# Substitutions in a minibinder against a VOC family protein

The binder covers a surface of helices and loops on a VOC family protein from Aurantimonadaceae, where several aspartates lie among polar and hydrophobic side chains. All structures and binding effects described here are computed rather than measured.

Target sequence: MAPQIEGVLETCLYVDDLMAATDFYRNVLGLKPIFSESRMAVYELGPASVLILFVKGATLEPVETPGGTIPPHDAGGAIHVAFAVAEESLPKWRARFDQFAITVASEVTWKQGGTSLYLHDPSGNLVELATPGLWPNYPRRLR

Starting binder sequence: GEPKEMTKEDYKFYNEKLALAQKEYSIAMRDPGLSAAERRKHLEKAREYLQEIMDYEKAKGLDDEPNLRVKDIRAYYDVVSKALQ

Predicted starting complex, target first:
């Protein structure tokens, strides 16, 4: 029997540039910054969960720490992430994107319940805001 | 006085110029095939787009109050300027 995974601690995206990405994730989406440096930025996503933005190409070498070595990593192409948002906040999100002149690339209403707004971040990653209903463990009537 | 808010038209200008600056900066910093002169040209272009944003903000009175976007654009300009020397 495998030991238990307790959740997703880190969701990682790769971006062309942290300054433009900061404009999108911090200023437009309102994510709370935890930490940043030249090659990465970290944002709070909720209890025991963070979003990490890495600069594409900046993580190709191992990183030595006092406690050990972090292996290299990278990604190419567009990455997809979905953020959970409250159903009642959806009109406020639409108004915010309209006010900020951010294009909503697509909107989907799911048969299972819930609505998704799709946007592109400055690096071409596909960002989704999803209200409850699509997944069995993300039900609409959850308090 | 009351805080000056960006209009949707202001955001359209800002978004366009920021995207152009990011494109030039990204090419300069990550395209391994660039000569030093080509890299400099792209960095200068990125700085020009950022300068256009700052000039627009000043002309519209949008830089008179603290907000994260104004700070972010100045910081970006400084990063590009440092990369130029």
């Amino acid at each position: 029997m495998a030991p238990q995974i307790e959740g997703v601690l880190e969701t990682c995206l790769y971006v062309d540039d942290l300054m433009a990405a900061t404009d999108f994730y911090r200023n437009v989406l309102g994510l709370k910054p935890i930490f940043s440096e030249s090659r990465m930025a970290v944002y709070e996503l909720g209890p025991a969960s963070v979003l990490i933005l890495f600069v594409k190409g900046a993580t190709l070498e191992p990183v030595e720490t006092p406690g050990g070595t972090i292996p290299p990593h990278d990604a190419g192409g567009a990455i997809h992430v979905a953020f959970a948002v409250a159903e009642e906040s959806l009109p406020k999100w639409r108004a915010r994107f309209d006010q900020f002149a951010i294009t909503v690339a697509s909107e989907v209403t799911w048969k299972q319940g819930g609505t998704s707004l799709y946007l592109h971040d400055p690096s071409g990653n596909l960002v989704e805001l999803a209200t409850p209903g699509l997944w069995p463990n993300y039900p609409r009537r959850l308090r | 006085g009351e805080p000056k808010e960006m209009t949707k038209e202001d955001y359209k200008f800002y978004n366009e110029k920021l995207a152009l600056a990011q494109k030039e900066y990204s090419i300069a910093m990550r395209d391994p095939g660039l000569s030093a002169a080509e890299r400099r040209k792209h960095l200068e272009k990125a700085r020009e787009y950022l300068q256009e944003i700052m000039d627009y903000e000043k002309a519209k009175g949008l830089d008179d109050e603290p907000n994260l976007r104004v700070k972010d654009i100045r910081a970006y300009y400084d990063v590009v300027s440092k990369a130029l020397q």

The 85-residue binder meets this surface with helices 1 and 3. Residues belong to the binder unless assigned to the target.

## Glu22 and Phe72

Glutamate in place of Gln22, with phenylalanine in place of Asp72, yields a binder predicted to grip less firmly than the starting design. No reliable pose emerges. Gln22 (helix 1) originally hydrogen-bonds to the backbone of target Pro122, and Asp72 (helix 3) forms a salt bridge with target Arg26 that phenylalanine cannot make.

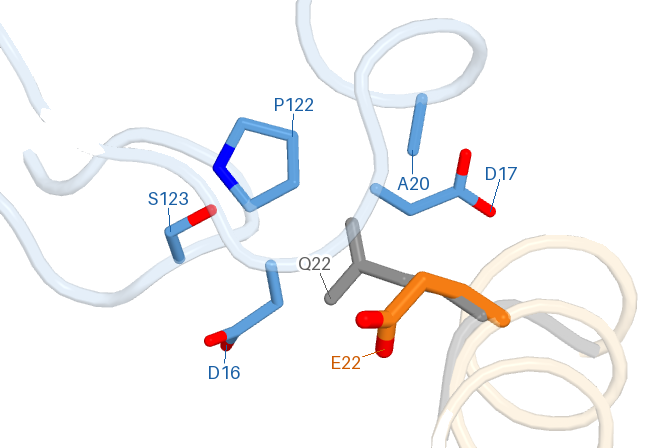
Glutamate (orange) in place of Gln22 (gray), with target Asp17, Ala20 and Pro122 (blue). Here and below, any dashes link polar atoms that lie close in one sampled model; the text counts only contacts that most of the models share.

## Leu8 and Lys69

For leucine in place of Lys8 and lysine in place of Arg69, predicted binding is lower. The pose is uncertain, but leucine cannot keep the salt bridge from helix 1 to target Asp98.

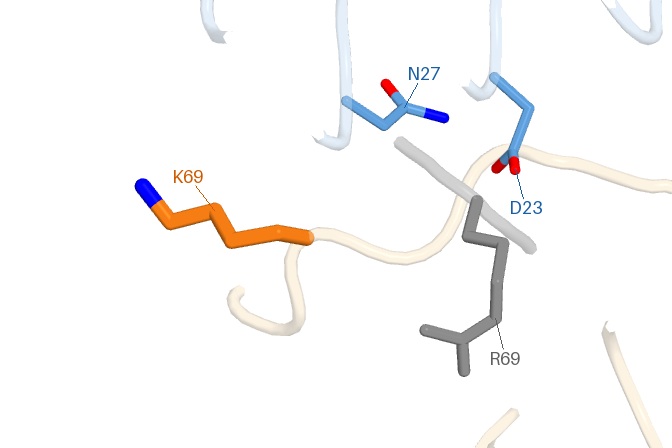
Lysine in place of Arg69, overlaid on the earlier pose near target Asp23 and Asn27.

## Ser22 and Lys30

With serine in place of Gln22 and lysine in place of Arg30, predicted affinity improves greatly, giving a new running best. On helix 1, Ser22 hydrogen-bonds to target Asp17 instead of Pro122, while Lys30 trades contacts with target Asp16 for a bond to the backbone of target Lys56. The shorter serine may let the helix sit closer, though neither substitution is tested alone.

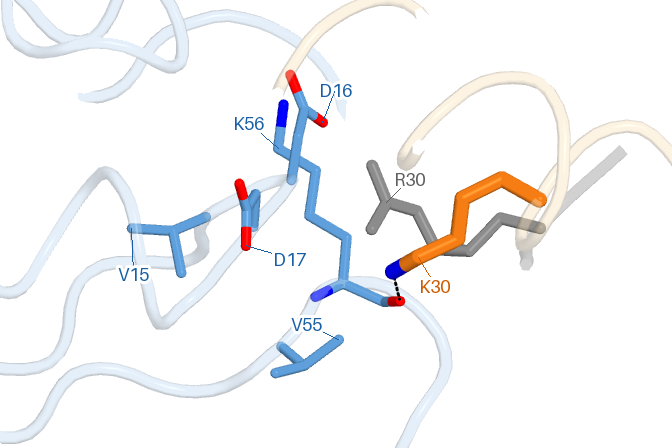
Lysine in place of Arg30, near target Asp16 and Lys56.

## Ser6 and Ala18

The form with serine in place of Met6 and alanine in place of Leu18 is predicted to grip far less tightly. Loop position 6 makes no lasting contact either way, so the likelier cause is the lost packing of Leu18 (helix 1) against target Asp23.

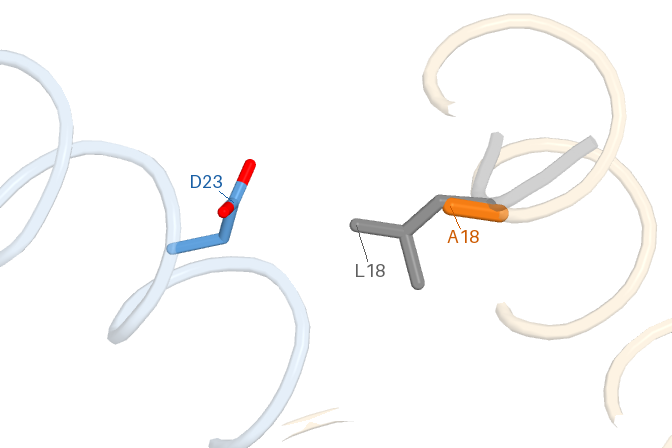
Alanine in place of Leu18, near target Asp23.

## Arg14 and Lys76

Arginine in place of Tyr14 and lysine in place of Tyr76 have an unfavorable predicted effect. Arg14 (helix 1) gains a salt bridge with target Asp23 but loses the ring's packing. Lys76 (helix 3) leaves target Asp17 to bond with target Thr22 and the Met19 backbone. Added positive charge apparently does not compensate for the two rings.

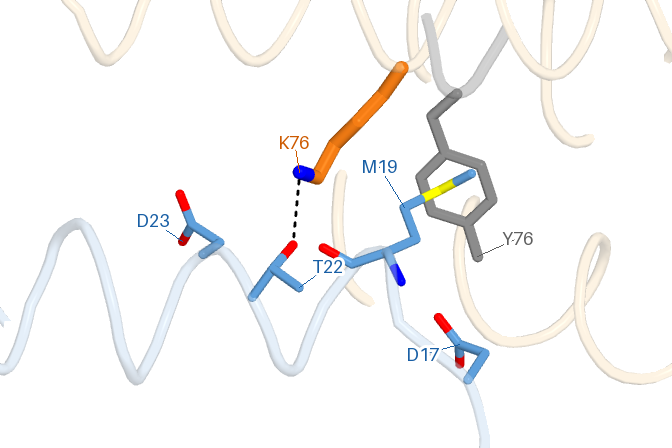
Lysine in place of Tyr76, near target Asp17, Met19 and Thr22.

## Asn11 and Glu75

Asparagine in place of Tyr11, with glutamate in place of Ala75, yields a firmer predicted grip and becomes the running best. Asn11 (helix 1) still rests against target Phe100, and its amide adds a hydrogen bond to the backbone of target Gln99. Glu75 (helix 3) lies against target Met19, which alanine only grazes. Either gain may contribute.

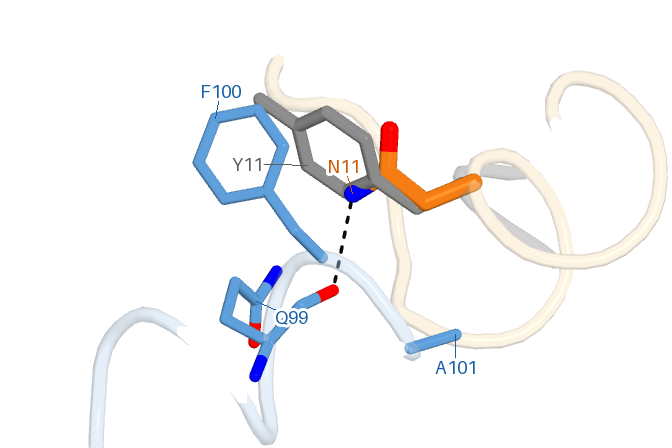
Asparagine in place of Tyr11, near target Gln99 and Phe100.

## Ala8 and Tyr72

For alanine in place of Lys8 and tyrosine in place of Asp72, modelled binding is far lower. The binder cannot be placed reliably, plausibly because these neutral residues forfeit the salt bridges to target Asp98 and Arg26.

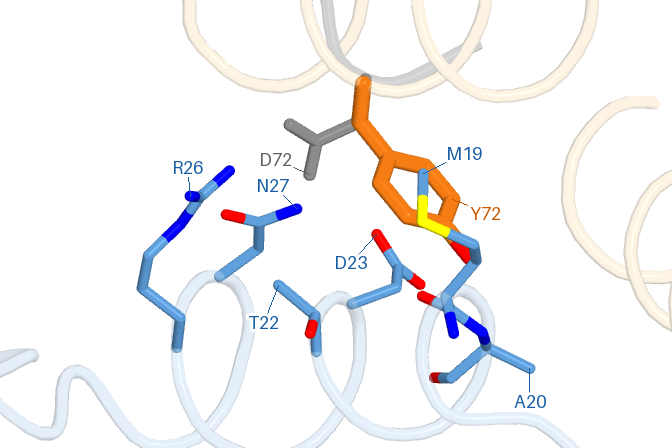
Tyrosine in place of Asp72, overlaid on the earlier pose near target Arg26 and Asn27.

## Gln72 and Asp75

With glutamine in place of Asp72 and aspartate in place of Glu75, predicted affinity worsens sharply, and the pose is unresolved. Glutamine removes a like charge near target Asp23, but losing the salt bridge to target Arg26 may cost more. The shorter Asp75 may also miss target Met19.

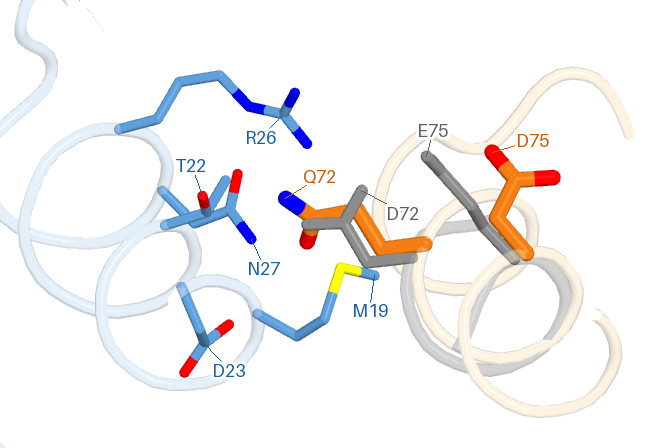
Glutamine and aspartate in place of Asp72 and Glu75, overlaid on the earlier pose near target Met19 and Arg26.

## Asp15 and Arg68

The form with aspartate in place of Asn15 and arginine in place of Leu68 is expected to grip far less tightly and has no dependable pose. Asn15 (helix 1) bonds to the backbone of target Phe100 and Ala101, and aspartate lacks its hydrogen-bond donor. Arg68 (helix 3) might also repel target Arg26.

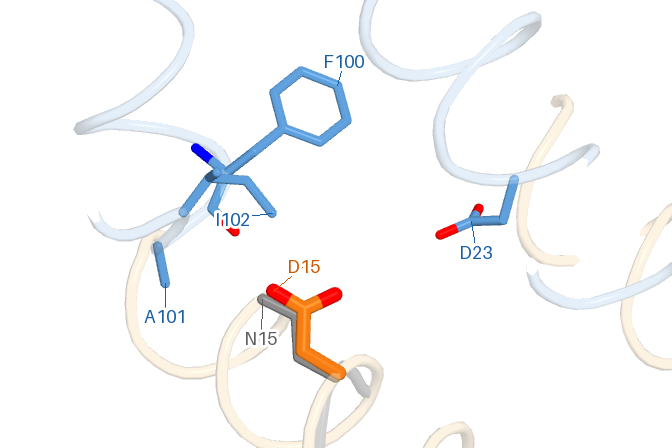
Aspartate in place of Asn15, overlaid on the earlier pose near target Phe100 and Ala101.

## Val26 and Arg66

Valine in place of Ser26 and arginine in place of Pro66 have a favorable predicted effect, and both are carried forward. Val26 (helix 1) exchanges a bond to the backbone of target Asp16 for packing against target Asp16 and Asp17, while loop position 66 makes no stable contact. Tyr14 also regains contact with target Asp23, so the benefit may extend beyond the branched valine.

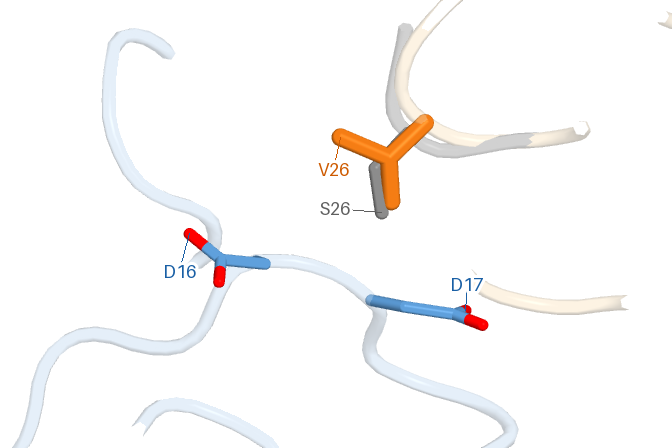
Valine in place of Ser26, near target Asp16 and Asp17.

## Glu8 and Ala26

Glutamate in place of Lys8, with alanine in place of Val26, yields a far weaker predicted grip. Although the pose is uncertain, glutamate would face a like charge at target Asp98, and alanine offers less surface to target Asp16 and Asp17.

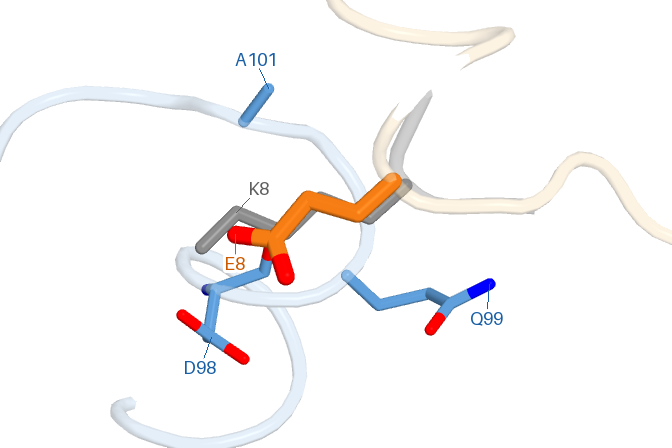
Glutamate in place of Lys8, overlaid on the earlier pose near target Asp98.

## Gln12 and His76

For glutamine in place of Lys12 and histidine in place of Tyr76, computed binding is much lower. Gln12 (helix 1) gains packing against target Ala101. The shorter His76 retains target Met19 but loses both packing and a hydrogen bond with target Asp17, a plausible source of the decline.

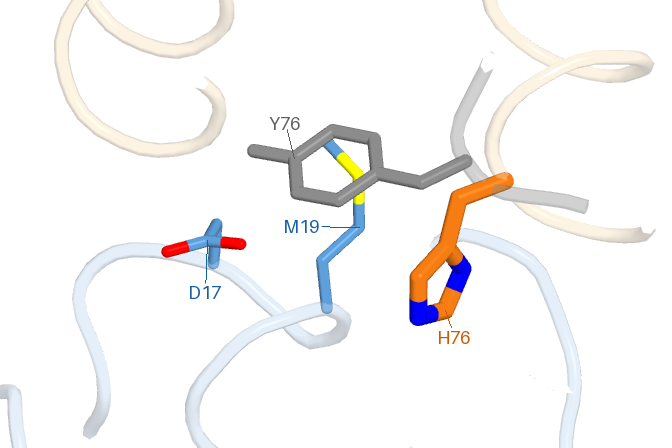
Histidine in place of Tyr76, near target Asp17 and Met19.

## Phe14 and Leu69

With phenylalanine in place of Tyr14 and leucine in place of Arg69, predicted affinity falls steeply. Target Asp23 loses both the tyrosine's hydrogen bond and the salt bridge from Arg69 (helix 3), probably leaving its charge poorly compensated. Leucine also gives up contact with target Phe100.

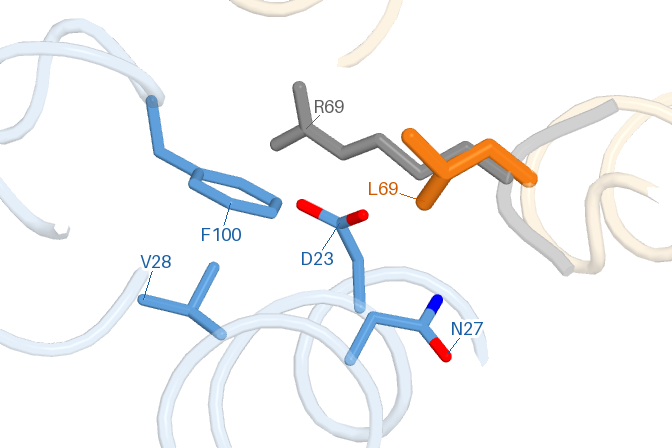
Leucine in place of Arg69, near target Asp23, Asn27 and Phe100.

## Gln22 and Ala75

The form with glutamine in place of Ser22 and alanine in place of Glu75 is predicted to grip far less tightly, without a trustworthy pose. Both substitutions restore starting residues. Since Glu75 now only brushes target Met19, losing the serine's bond to target Asp17 seems the greater cost.

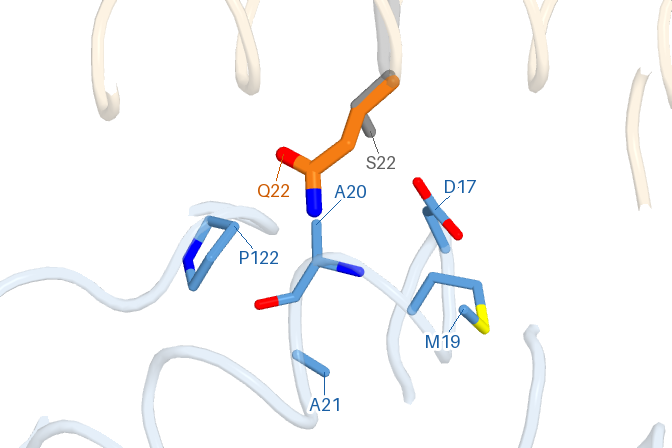
Glutamine in place of Ser22, overlaid on the earlier pose near target Asp17 and Ala20.

## Ser68 and Lys76

Serine in place of Leu68 and lysine in place of Tyr76 have a strongly unfavorable predicted effect. Ser68 gains a hydrogen bond to target Asn27. This appears insufficient when position 76 again releases target Asp17 and Asn15 loses its bond to target Ala101.

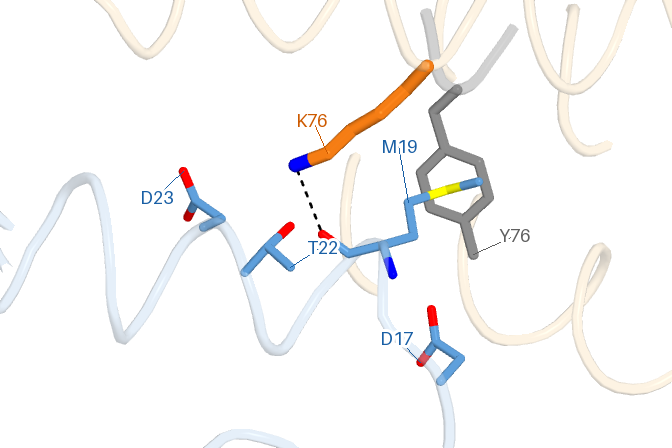
Lysine in place of Tyr76, near target Asp17 and Met19.

## Tyr15 and Asn22

Tyrosine in place of Asn15, with asparagine in place of Ser22, yields a much weaker modelled grip. Asn22 keeps the bond to target Asp17, although Tyr76 loses its own. Tyr15 bonds to target Asp23 and lies against target Phe100 and Ile102, but its bulk seemingly cannot replace the amide's bonds to the target backbone.

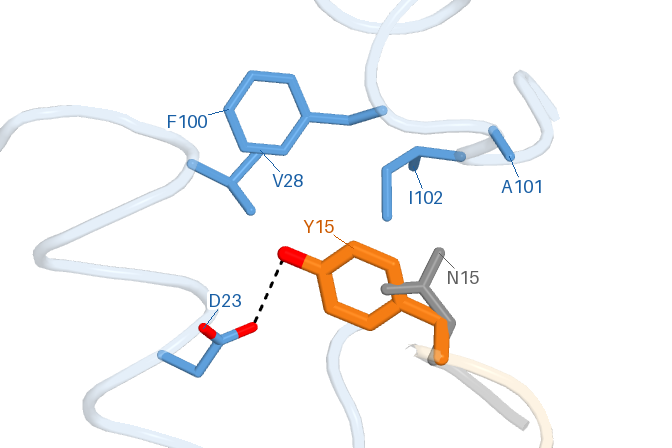
Tyrosine in place of Asn15, near target Asp23, Phe100 and Ile102.

## Arg6 and Glu8

For arginine in place of Met6 and glutamate in place of Lys8, predicted binding is lower. Position 6 bonds to target Gln99 through its backbone with either side chain. Glu8 still touches target Asp98 but loses the salt bridge, which points to the charge reversal.

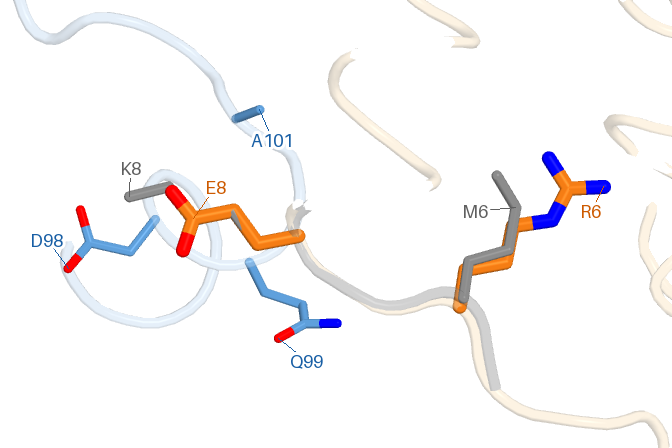
Arginine and glutamate in place of Met6 and Lys8, near target Asp98 and Gln99.

## Gly48 and Lys76

With glycine in place of Glu48 and lysine in place of Tyr76, predicted affinity worsens greatly. Lys76 again exchanges target Asp17 for bonds to target Met19 and Thr22. Position 48 has no persistent target contact, though glycine could destabilize helix 2.

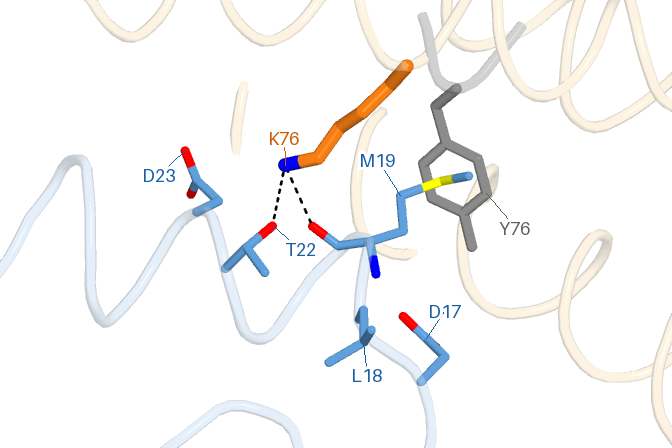
Lysine in place of Tyr76, near target Asp17, Met19 and Thr22.

## Asn11, Ser22, Val26, Lys30, Arg66 and Glu75 together

The best design overall carries these six substitutions and is predicted to bind far more strongly than the starting binder.

Final binder sequence: GEPKEMTKEDNKFYNEKLALASKEYVIAMKDPGLSAAERRKHLEKAREYLQEIMDYEKAKGLDDERNLRVKDIREYYDVVSKALQ

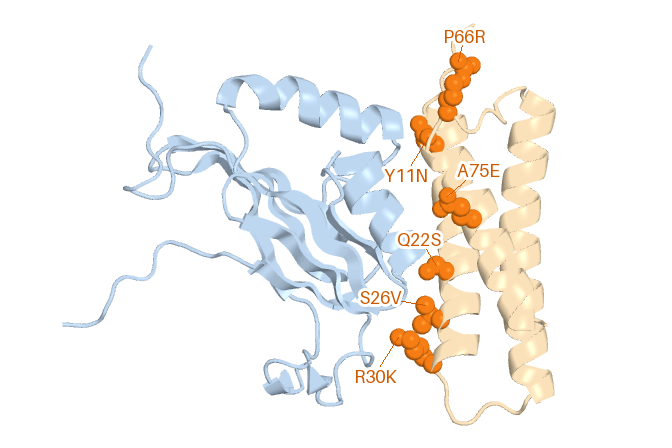
The final complex, with the target pale blue, the binder pale orange and the substituted side chains as orange spheres.

Because substitutions come in pairs, preferences at single positions remain inferences. The predictions favor specific partners for the target's aspartates: a small hydroxyl at position 22 and tyrosine at 76 for target Asp17, lysine at 8 for target Asp98, and Tyr14, Leu18 and Arg69 around target Asp23. They also favor aspartate at 72 opposite target Arg26, valine at 26 for packing, and asparagines at 11 and 15 with lysine at 30 to bond to the target backbone.

The predictions disfavor neutralizing position 8 or 72, reversing the charge at 8, trimming 18 or 26 to alanine, placing an acid or a large ring at 15, and removing the polar partners of target Asp23. Although the surface is acidic, every design with lysine in place of Tyr76 is predicted to bind more weakly, which suggests that well-placed hydrogen bonds and packing matter more there than added positive charge.